# Fitting a minibinder to a Mycobacteriaceae peptidase

The surface this binder covers, on a peptidase from Mycobacteriaceae, centres on the target's N-terminal helix. A hydrophobic patch lies to one side, and a polar edge of acids and arginines to the other. The binder is a 74-residue miniprotein with four helices. Every structure and binding effect described here is computed, not measured.

Target sequence: MSATALRIVLTHELFHYAARVDTALDAPRWLTEGVADFVARPTTSQPAEAPPAALPSDDDLDIPGPARSRAYDRAWWFTRFVADTYGTTKLRDLYLAACGPGHSDLPRAALEVLGTDAVGLLAGWQQWMSVSS

Starting binder: MKKITKEDIRSLLLSLLRETEEIIELFGPGNFTEETVEEFVEENGSEFEKELAKAANSDDDFDPYEFIYELRRR

Backbone model:
Amino acid sequence: MSATALRIVLTHELFHYAARVDTALDAPRWLTEGVADFVARPTTSQPAEAPPAALPSDDDLDIPGPARSRAYDRAWWFTRFVADTYGTTKLRDLYLAACGPGHSDLPRAALEVLGTDAVGLLAGWQQWMSVSS
Amino acid sequence: MKKITKEDIRSLLLSLLRETEEIIELFGPGNFTEETVEEFVEENGSEFEKELAKAANSDDDFDPYEFIYELRRR
């Protein structure tokens, strides 16, 4: 196991532990995992696949094998898109609105925090993935 | 593969505090401290030590996302 992989794993899990009081039990797991990777992963890699047709989902993380790794990558790329486009403070605000105690669903949280609906959010992410690839 | 102990995990996390504090503090204000690292290690360190030992005994390359998935599935 590489030192880089170990650091990623440990930082990822420390994030969940540190954020636990601000994370609802029923929060969308893909988003909490994506932000954990935003914190843990170096930003030197570029998206390696075509833009997805839909926003990430928790079901994507349950697919065994390489598909799971790609689902974690997409969740991470989504958080990078939010940070690059709206800023890190808006990513934090989105996390609290979509994942925190009393959270709303992602489309409502994105409208309130980012000023865009679900269609605009998906289109923005897809464009970001295309340019960054 | 070298066994990664609970103390190794603690030492690594303390060194990581300086590298990630600004970002983690945004999502968990006041919770990214040496005290939080000690609590994490006390609550989770033995489980991490055990799961990392299982990964070290595998013939396959380490996949951090499979490791995270299996750890969090419980």
């Amino acid at each position: 196991m590489s030192a880089t992989a170990l650091r990623i794993v440990l930082t990822h899990e420390l994030f969940h532990y540190a954020a636990r009081v601000d994370t609802a039990l029923d929060a969308p797991r893909w988003l909490t995992e994506g932000v954990a990777d935003f914190v843990a992963r170096p930003t030197t890699s570029q998206p390696a696949e075509a833009p997805p047709a839909a926003l990430p989902s928790d079901d994507d993380l349950d697919i065994p094998g390489p598909a799971r790794s790609r689902a974690y990558d997409r969740a991470w790329w989504f958080t990078r898109f939010v940070a690059d486009t709206y800023g890190t403070t808006k990513l934090r605000d989105l996390y609290l609105a979509a994942c925190g105690p009393g959270h709303s669903d992602l489309p409502r949280a994105a409208l309130e925090v980012l000023g865009t609906d679900a269609v605009g959010l998906l289109a923005g992410w897809q464009q970001w993935m295309s340019v960054s690839s | 593969m070298k066994k990664i102990t609970k103390e190794d995990i603690r030492s690594l996390l303390l060194s990581l505090l300086r590298e990630t504090e600004e970002i983690i503090e945004l999502f968990g204000p006041g919770n990214f401290t040496e005290e939080t690292v000690e609590e994490f290690v006390e609550e989770n360190g033995s489980e991490f030590e055990k799961e990392l030992a299982k990964a070290a005994n595998s013939d396959d390359d380490f996949d951090p996302y499979e490791f995270i998935y299996e750890l969090r599935r419980r």

Initially, binder helices 1 and 3 lie against target Leu6, Leu10, Leu14 and Tyr17. Helix 2 covers the patch around target Phe15 and Val39, while helix 4 runs from target Val9 to the polar edge. All substitutions are in the binder, and each variant is made from and compared with the template, the best design so far.

## The hydrophobic patch and the polar edge

The first variant combines F27D, E39L, D63Y and E66W and is predicted to bind much more weakly. It yields no reliable bound structure, so any explanation rests on the old contacts. Binder Phe27 sits among target Phe15, Val35, Leu91, Arg92 and Tyr95, largely nonpolar company for an aspartate. D63Y and E66W also remove side chains that hydrogen-bond to target Ser69 and pair with target Arg68, respectively. The starting design remains the template.

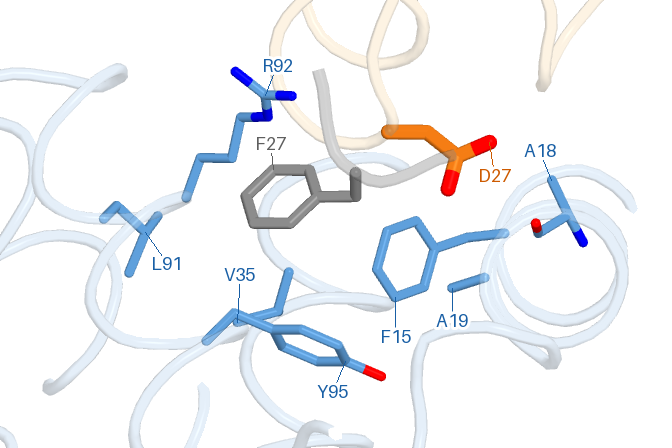
F27D near target Phe15, Val35, Leu91 and Tyr95, with the old side chain gray, the new one orange and target residues blue. The close-ups each come from a single predicted structure, whose polar contacts are dashed; the description keeps to bonds found in a majority of the models.

With N31K, Y65H and R72Y, predicted affinity increases greatly. Binder Lys31, in a loop, trades a hydrogen bond to the backbone of target Ala18 for a salt bridge with target Asp22. On helix 4, His65 keeps the tyrosine's hydrogen bond to target Arg41 and adds bonds to target Asp37 and Ser69, plausibly because imidazole can both donate and accept. Binder position 72 gives up salt bridges to target Glu13 and Glu33 to rest against target Arg29. The credit cannot be divided, and all three substitutions enter the template.

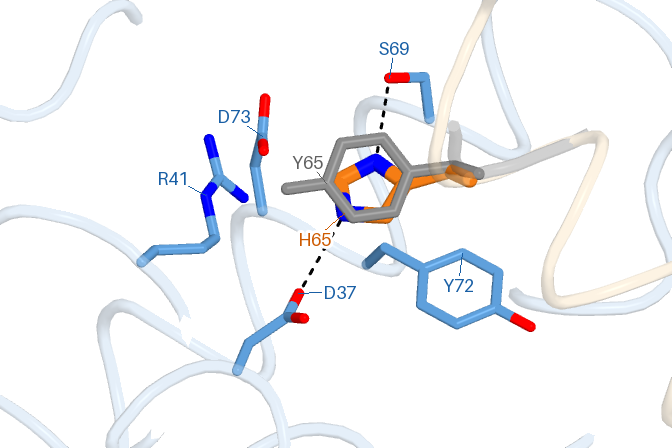
Y65H among target Asp37, Arg41, Ser69 and Tyr72.

For K31I, F40L and L71H together, predicted binding is much weaker. Binder Ile31 cannot pair with target Asp22 and loses steady contact altogether. On helix 3, Leu40 still meets target Leu14 and Tyr17, but no longer reaches target Glu13 as the larger ring did. Binder His71 also comes away from that glutamate, so coverage of the central helix may suffer along with charge pairing.

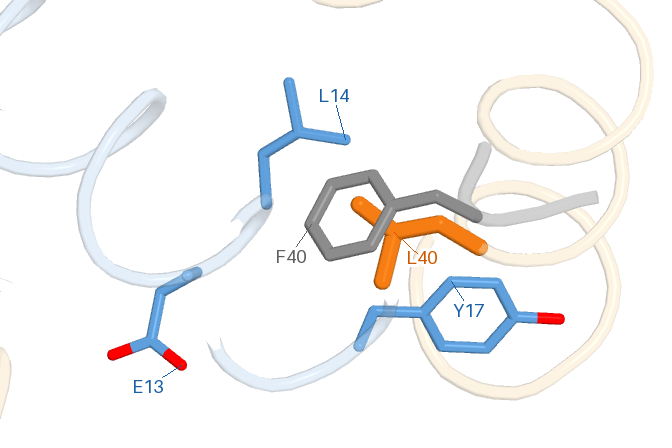
F40L beside target Glu13, Leu14 and Tyr17.

A variant carrying I9Y, F62Y, H65Y and Y69E comes out far behind in the prediction, and its placement on the target is uncertain. It undoes the histidine at binder position 65 and sets a glutamate where the binder's tyrosine hydrogen-bonded to target Asp62, inviting repulsion. The tyrosines at binder positions 9 and 62 bring hydroxyls toward nonpolar target Leu10 and Val9, although no dependable model confirms these explanations.

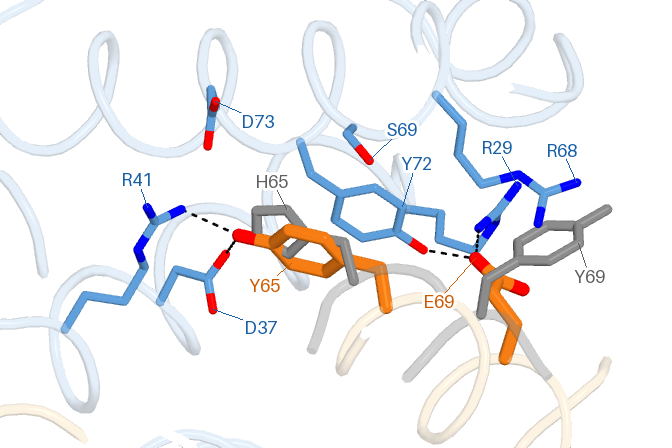
H65Y and Y69E near target Asp37, Arg41, Arg68 and Ser69.

## Around target Arg7, Val9 and Arg68

The combination L16R, L52V, Y69E and Y72L is predicted to weaken binding sharply. Binder Arg16 finds the backbone of target Val39 and Ala40, but brings its positive charge close to target Arg7. The shorter binder Val52 only grazes target Met1 and Leu6. On helix 4, Glu69 has no lasting partner and Leu72 leaves target Arg29, so repulsion and lost packing may both contribute.

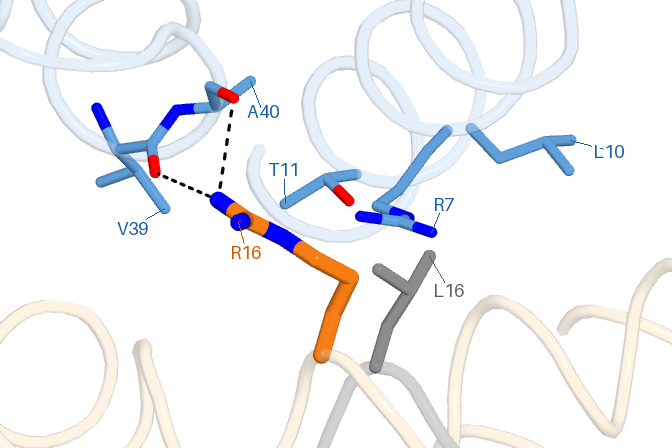
L16R beside target Arg7, Val39 and Ala40.

E39A with F62V leaves predicted affinity essentially unchanged. Binder Ala39 still touches target Tyr17, while Val62 keeps target Met1 but lets go of target Ala5 and Val9. Neither original side chain appears essential, although new contacts from binder Asp63 and Phe67 may compensate. The template is kept.

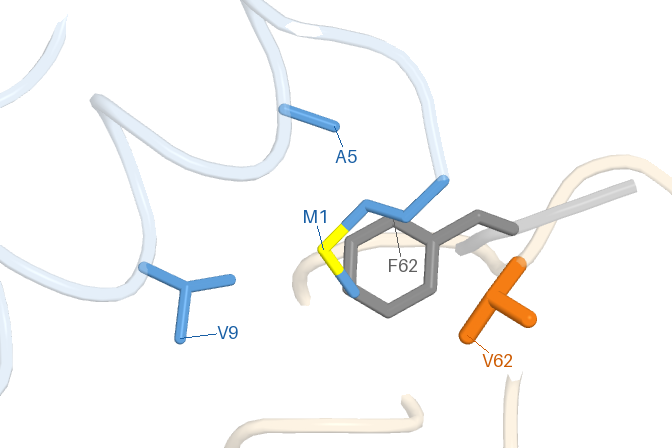
F62V beside target Met1, Ala5 and Val9.

Predicted affinity decreases steeply with K31V, F67D and Y72W. Binder Val31, like isoleucine before it, forfeits the salt bridge to target Asp22. Binder Asp67 offers a charge where a ring covered target Val9, and that contact disappears. Binder Trp72 lies on target Glu13 instead of Arg29, and binder His65 loses its hydrogen bonds to target Asp37 and Arg41, suggesting that helix 4 settles differently.

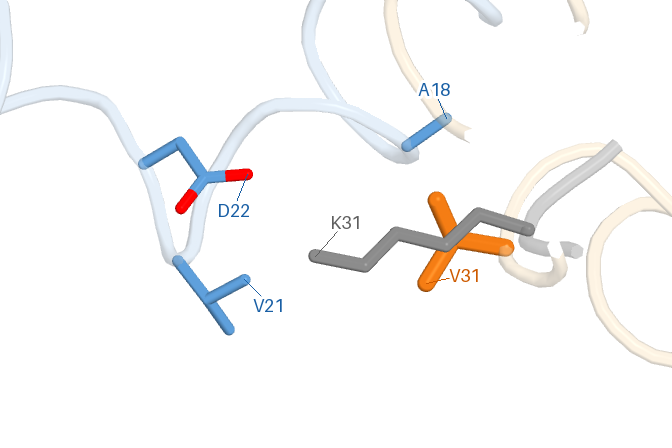
K31V near target Ala18, Val21 and Asp22.

The variant with I24F, F32L and Y69K is predicted to bind far more weakly. Binder Phe24 adds contact with target Thr11, but Leu32 retains only target Leu14, releasing target Phe15 and Ala18. Binder Lys69 forms a salt bridge with target Asp62 at the price of approaching target Arg29 and Arg68. With both charges nearby, this site may suit a neutral side chain better than either lysine or glutamate.

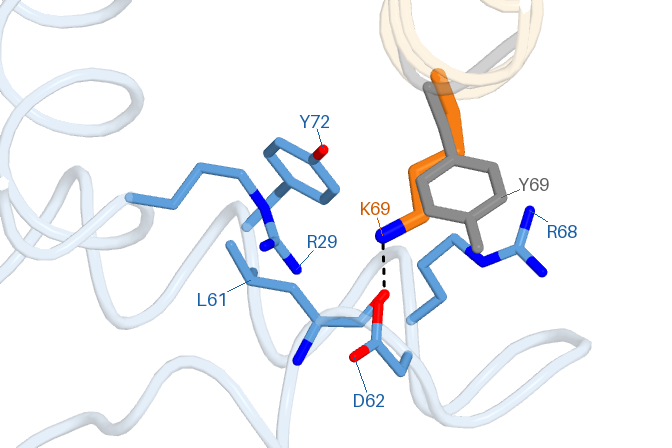
Y69K among target Arg29, Asp62 and Arg68.

## Helices 1 and 2 and their neighbours

L13A, F27Y, F62W and Y72D together come out behind in the prediction. Binder Tyr27 and Trp62 preserve the contacts of the phenylalanines they replace, which makes the other substitutions likelier causes. On helix 1, Ala13 no longer reaches target Leu10, and on helix 4, Asp72 puts negative charge near target Glu13 and Glu33.

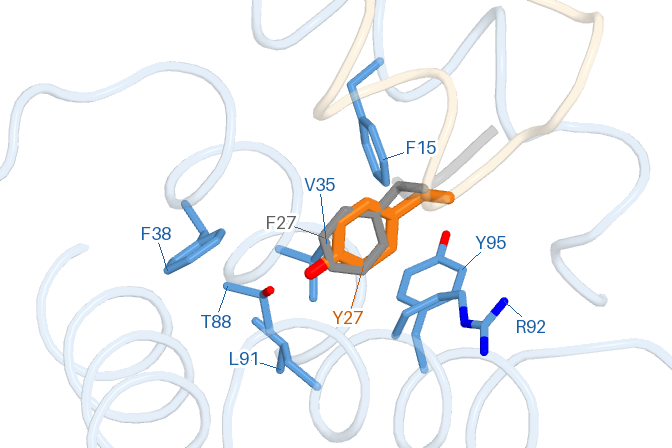
F27Y among target Phe15, Val35, Leu91, Arg92 and Tyr95.

With I4V, L16Q, T20N and E39W, predicted binding is stronger. Binder Val4, Gln16 and Trp39 keep their predecessors' partners, target Leu6, Arg7 and Tyr17 respectively, and binder Asn20 just brushes target Val39. A neutral amide may sit comfortably beside arginine, and an indole offers a tyrosine a broad surface. Still, the contacts do not explain the gain, and binder Glu19 even loses its salt bridge to target Arg7. This variant becomes the template.

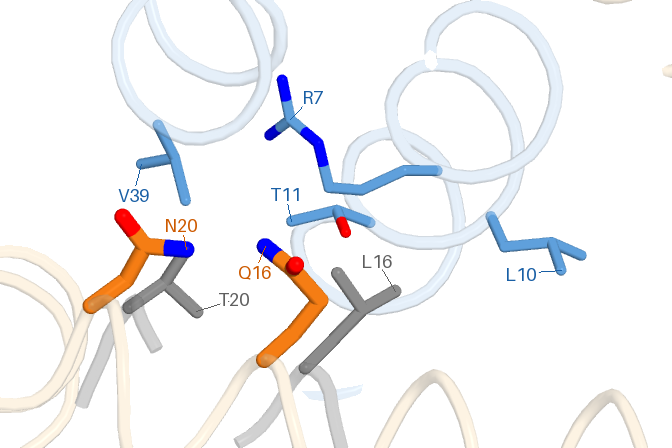
L16Q and T20N near target Arg7, Thr11 and Val39.

The pair F27V and T36W is predicted to weaken binding. Binder Val27 keeps target Phe15 and picks up Ala18, but falls short of target Arg92 and Tyr95. Binder Trp36 adds contact with target Leu14, while its helix 3 neighbours Val37, Trp39 and Phe40 lose contacts. The bulky indole may be pushing them aside.

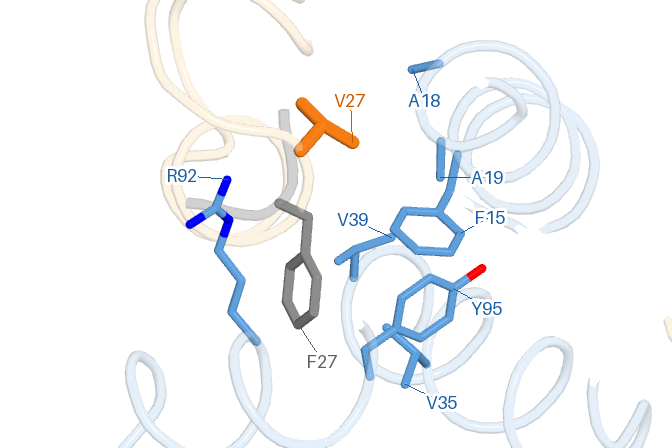
F27V near target Phe15, Ala18, Arg92 and Tyr95.

Predicted affinity decreases when L12Q accompanies P64L. Binder Gln12 stays against target Arg7 and Leu10 but loses Leu6, a nonpolar partner probably better served by leucine. Binder Leu64 shifts from target Ala5 to Ile8 while keeping target Val9. Removing proline may also loosen the start of helix 4.

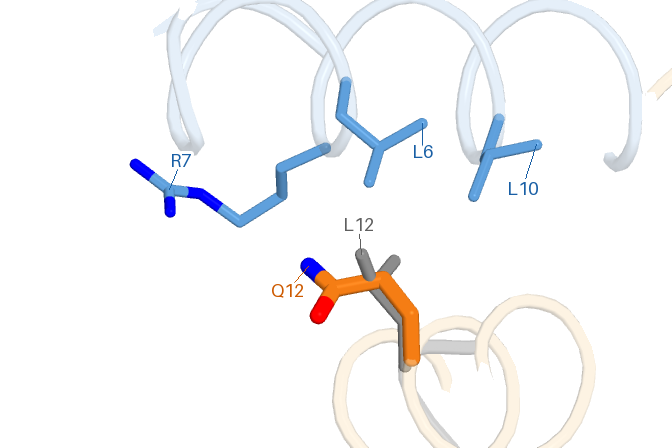
L12Q beside target Leu6, Arg7 and Leu10.

Combining L12E, F27V and H65Y gives a variant that is predicted to bind more weakly. Binder Glu12 gains a salt bridge to target Arg7 but, like glutamine, loses target Leu6. Binder Val27 again misses target Arg92 and Tyr95. Binder Tyr65 keeps the hydrogen bond to target Asp37, swaps target Ser69 for Arg41 as its other partner and packs more widely, so the lost packing at binder positions 12 and 27 is the easier explanation.

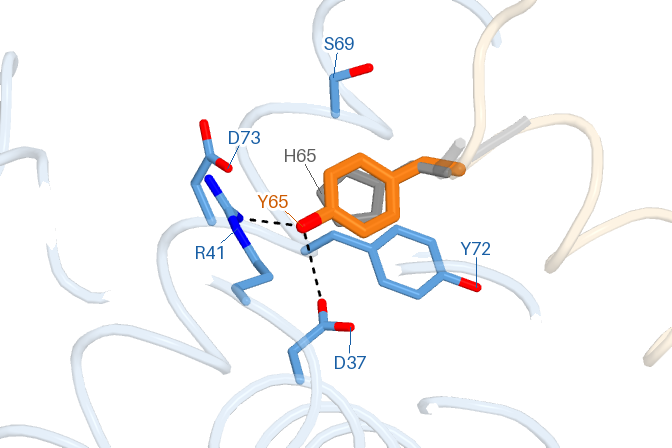
H65Y among target Asp37, Arg41, Ser69 and Tyr72.

For I9V, L26K, F62H and Y72K, predicted binding is far weaker. Binder Val9 still meets target Leu10. On helix 2, Lys26 trades packing against target Arg92 for contact with target Thr88 and a backbone hydrogen bond to Arg92. Binder His62 loses target Val9 and scarcely touches target Met1 and Ala5. Binder Lys72 restores salt bridges to target Glu13 and Glu33 but leaves target Arg29, again suggesting that those bridges are no substitute for the tyrosine.

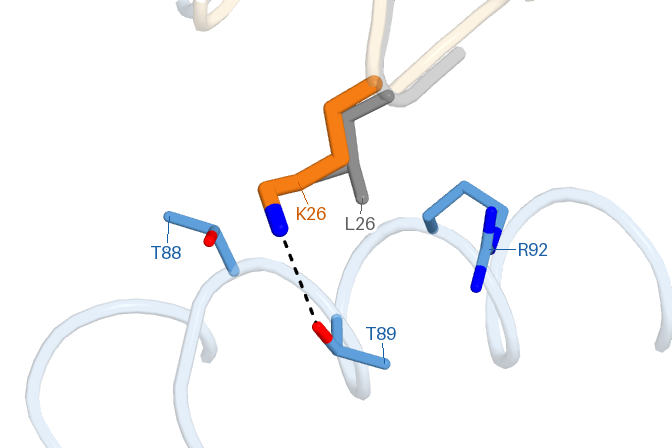
L26K near target Thr88 and Arg92.

## Helices 3 and 4

A56V with F67V comes out ahead in the prediction. On helix 3, Val56 reaches target Leu6, with which alanine had no steady contact, while the smaller Val67 on helix 4 still covers target Val9. Binder Leu52 moves from target Met1 toward Val9 and Leu10, and binder Asp60 forms a backbone-to-backbone hydrogen bond with target Ser2. Although binder Phe62 loses target Met1 and Val9, the redistributed bulk may seat the target helix more snugly. Both substitutions join the template.

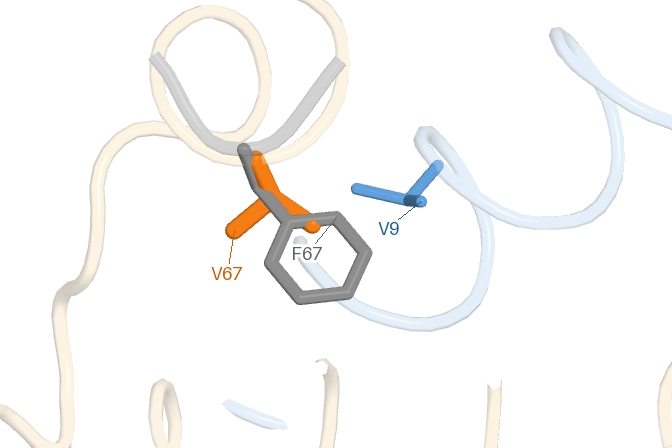
F67V beside target Val9.

The set L17A, E25K and V67I is predicted to weaken binding greatly. Binder Ile67 keeps target Val9, Ala17 gives up only a faint contact with target Leu14, and Lys25 leaves target Thr88. These direct changes hardly explain so large an effect. Binder Asn20, Glu22 and Leu26 also lose contacts at target Phe38 and Val39, so helix 2 may have shifted.

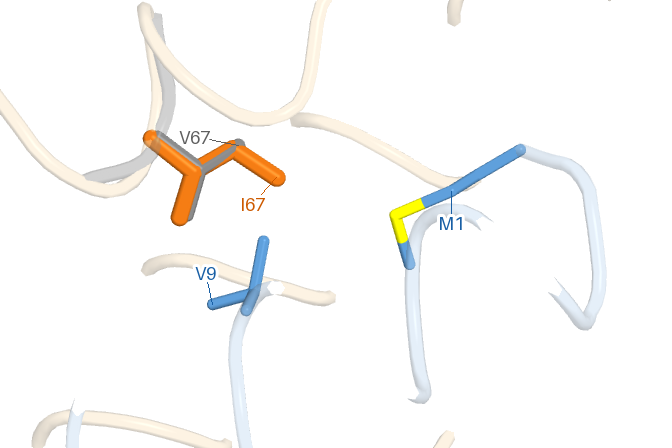
V67I near target Met1 and Val9.

With L13A, E25I, H65N and L71Y, predicted affinity decreases markedly. Binder Ile25 and Tyr71 keep target Thr88 and Glu13, respectively. Binder Asn65 loses target Asp37 but hydrogen-bonds to target Arg41, Ser69 and Asp73. Meanwhile, binder Ala13 all but loses target Leu10 and Leu14, and binder Ile9 and Phe32 shed packing too. The new polar bonds apparently cannot offset a thinner hydrophobic centre.

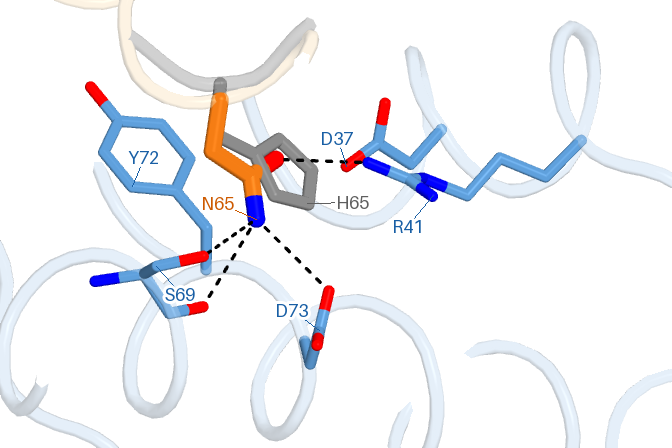
H65N among target Asp37, Arg41, Ser69 and Asp73.

The variant bearing E43P, Y69Q and Y72G comes out far behind in the prediction. Binder Pro43 loses the hydrogen bond and packing with target Tyr17, and proline may distort helix 3. Binder Gln69 stays against target Arg68 and hydrogen-bonds to target Tyr72 and the backbone of target Leu61. Binder Gly72 has no side chain to lay against target Arg29, and glycine tends to destabilize helices.

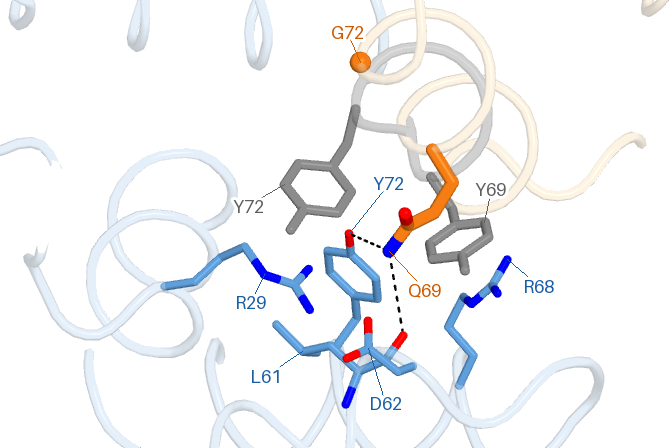
Y69Q and Y72G near target Arg29, Leu61, Arg68 and Tyr72.

## The whole interface

The best design overall carries I4V, L16Q, T20N, N31K, E39W, A56V, Y65H, F67V and R72Y. It is predicted to bind far more tightly than the starting design, with a confidently modelled interface.

Final binder: MKKVTKEDIRSLLLSQLRENEEIIELFGPGKFTEETVEWFVEENGSEFEKELAKAVNSDDDFDPHEVIYELYRR

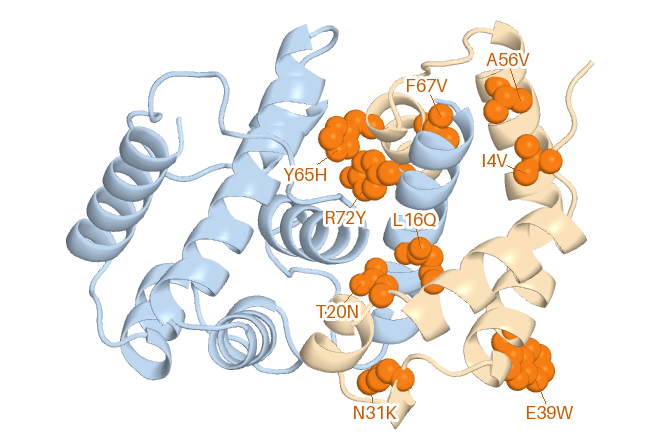
The final complex, with the target pale blue, the binder pale orange and side chains that differ from the start as orange spheres.

Because substitutions come in groups, preferences at single positions are inferences. The predictions favor continuous nonpolar cover of target Leu6, Val9, Leu10 and Leu14, supplied by binder Ile9, Leu12, Leu13, Phe32, Phe40, Phe48 and Leu52, with compact valines at 56 and 67. They also favor an aromatic ring at binder position 27 against target Phe15, and binder Trp39 and Glu43 around target Tyr17. Binder position 62 appears to tolerate a smaller hydrophobic side chain.

At the margins, the predictions favor binder Lys31 opposite target Asp22, a neutral Gln16 beside target Arg7, and a hydrogen-bonding His65 at target Asp37. Uncharged tyrosines at binder positions 69 and 72 suit target Arg68 and Arg29. The changes to avoid are shrinking the central leucines and phenylalanines, placing acids on hydrophobic patches, bringing like charges together, putting proline or glycine within the contacting helices, and giving up packing for an extra salt bridge or hydrogen bond.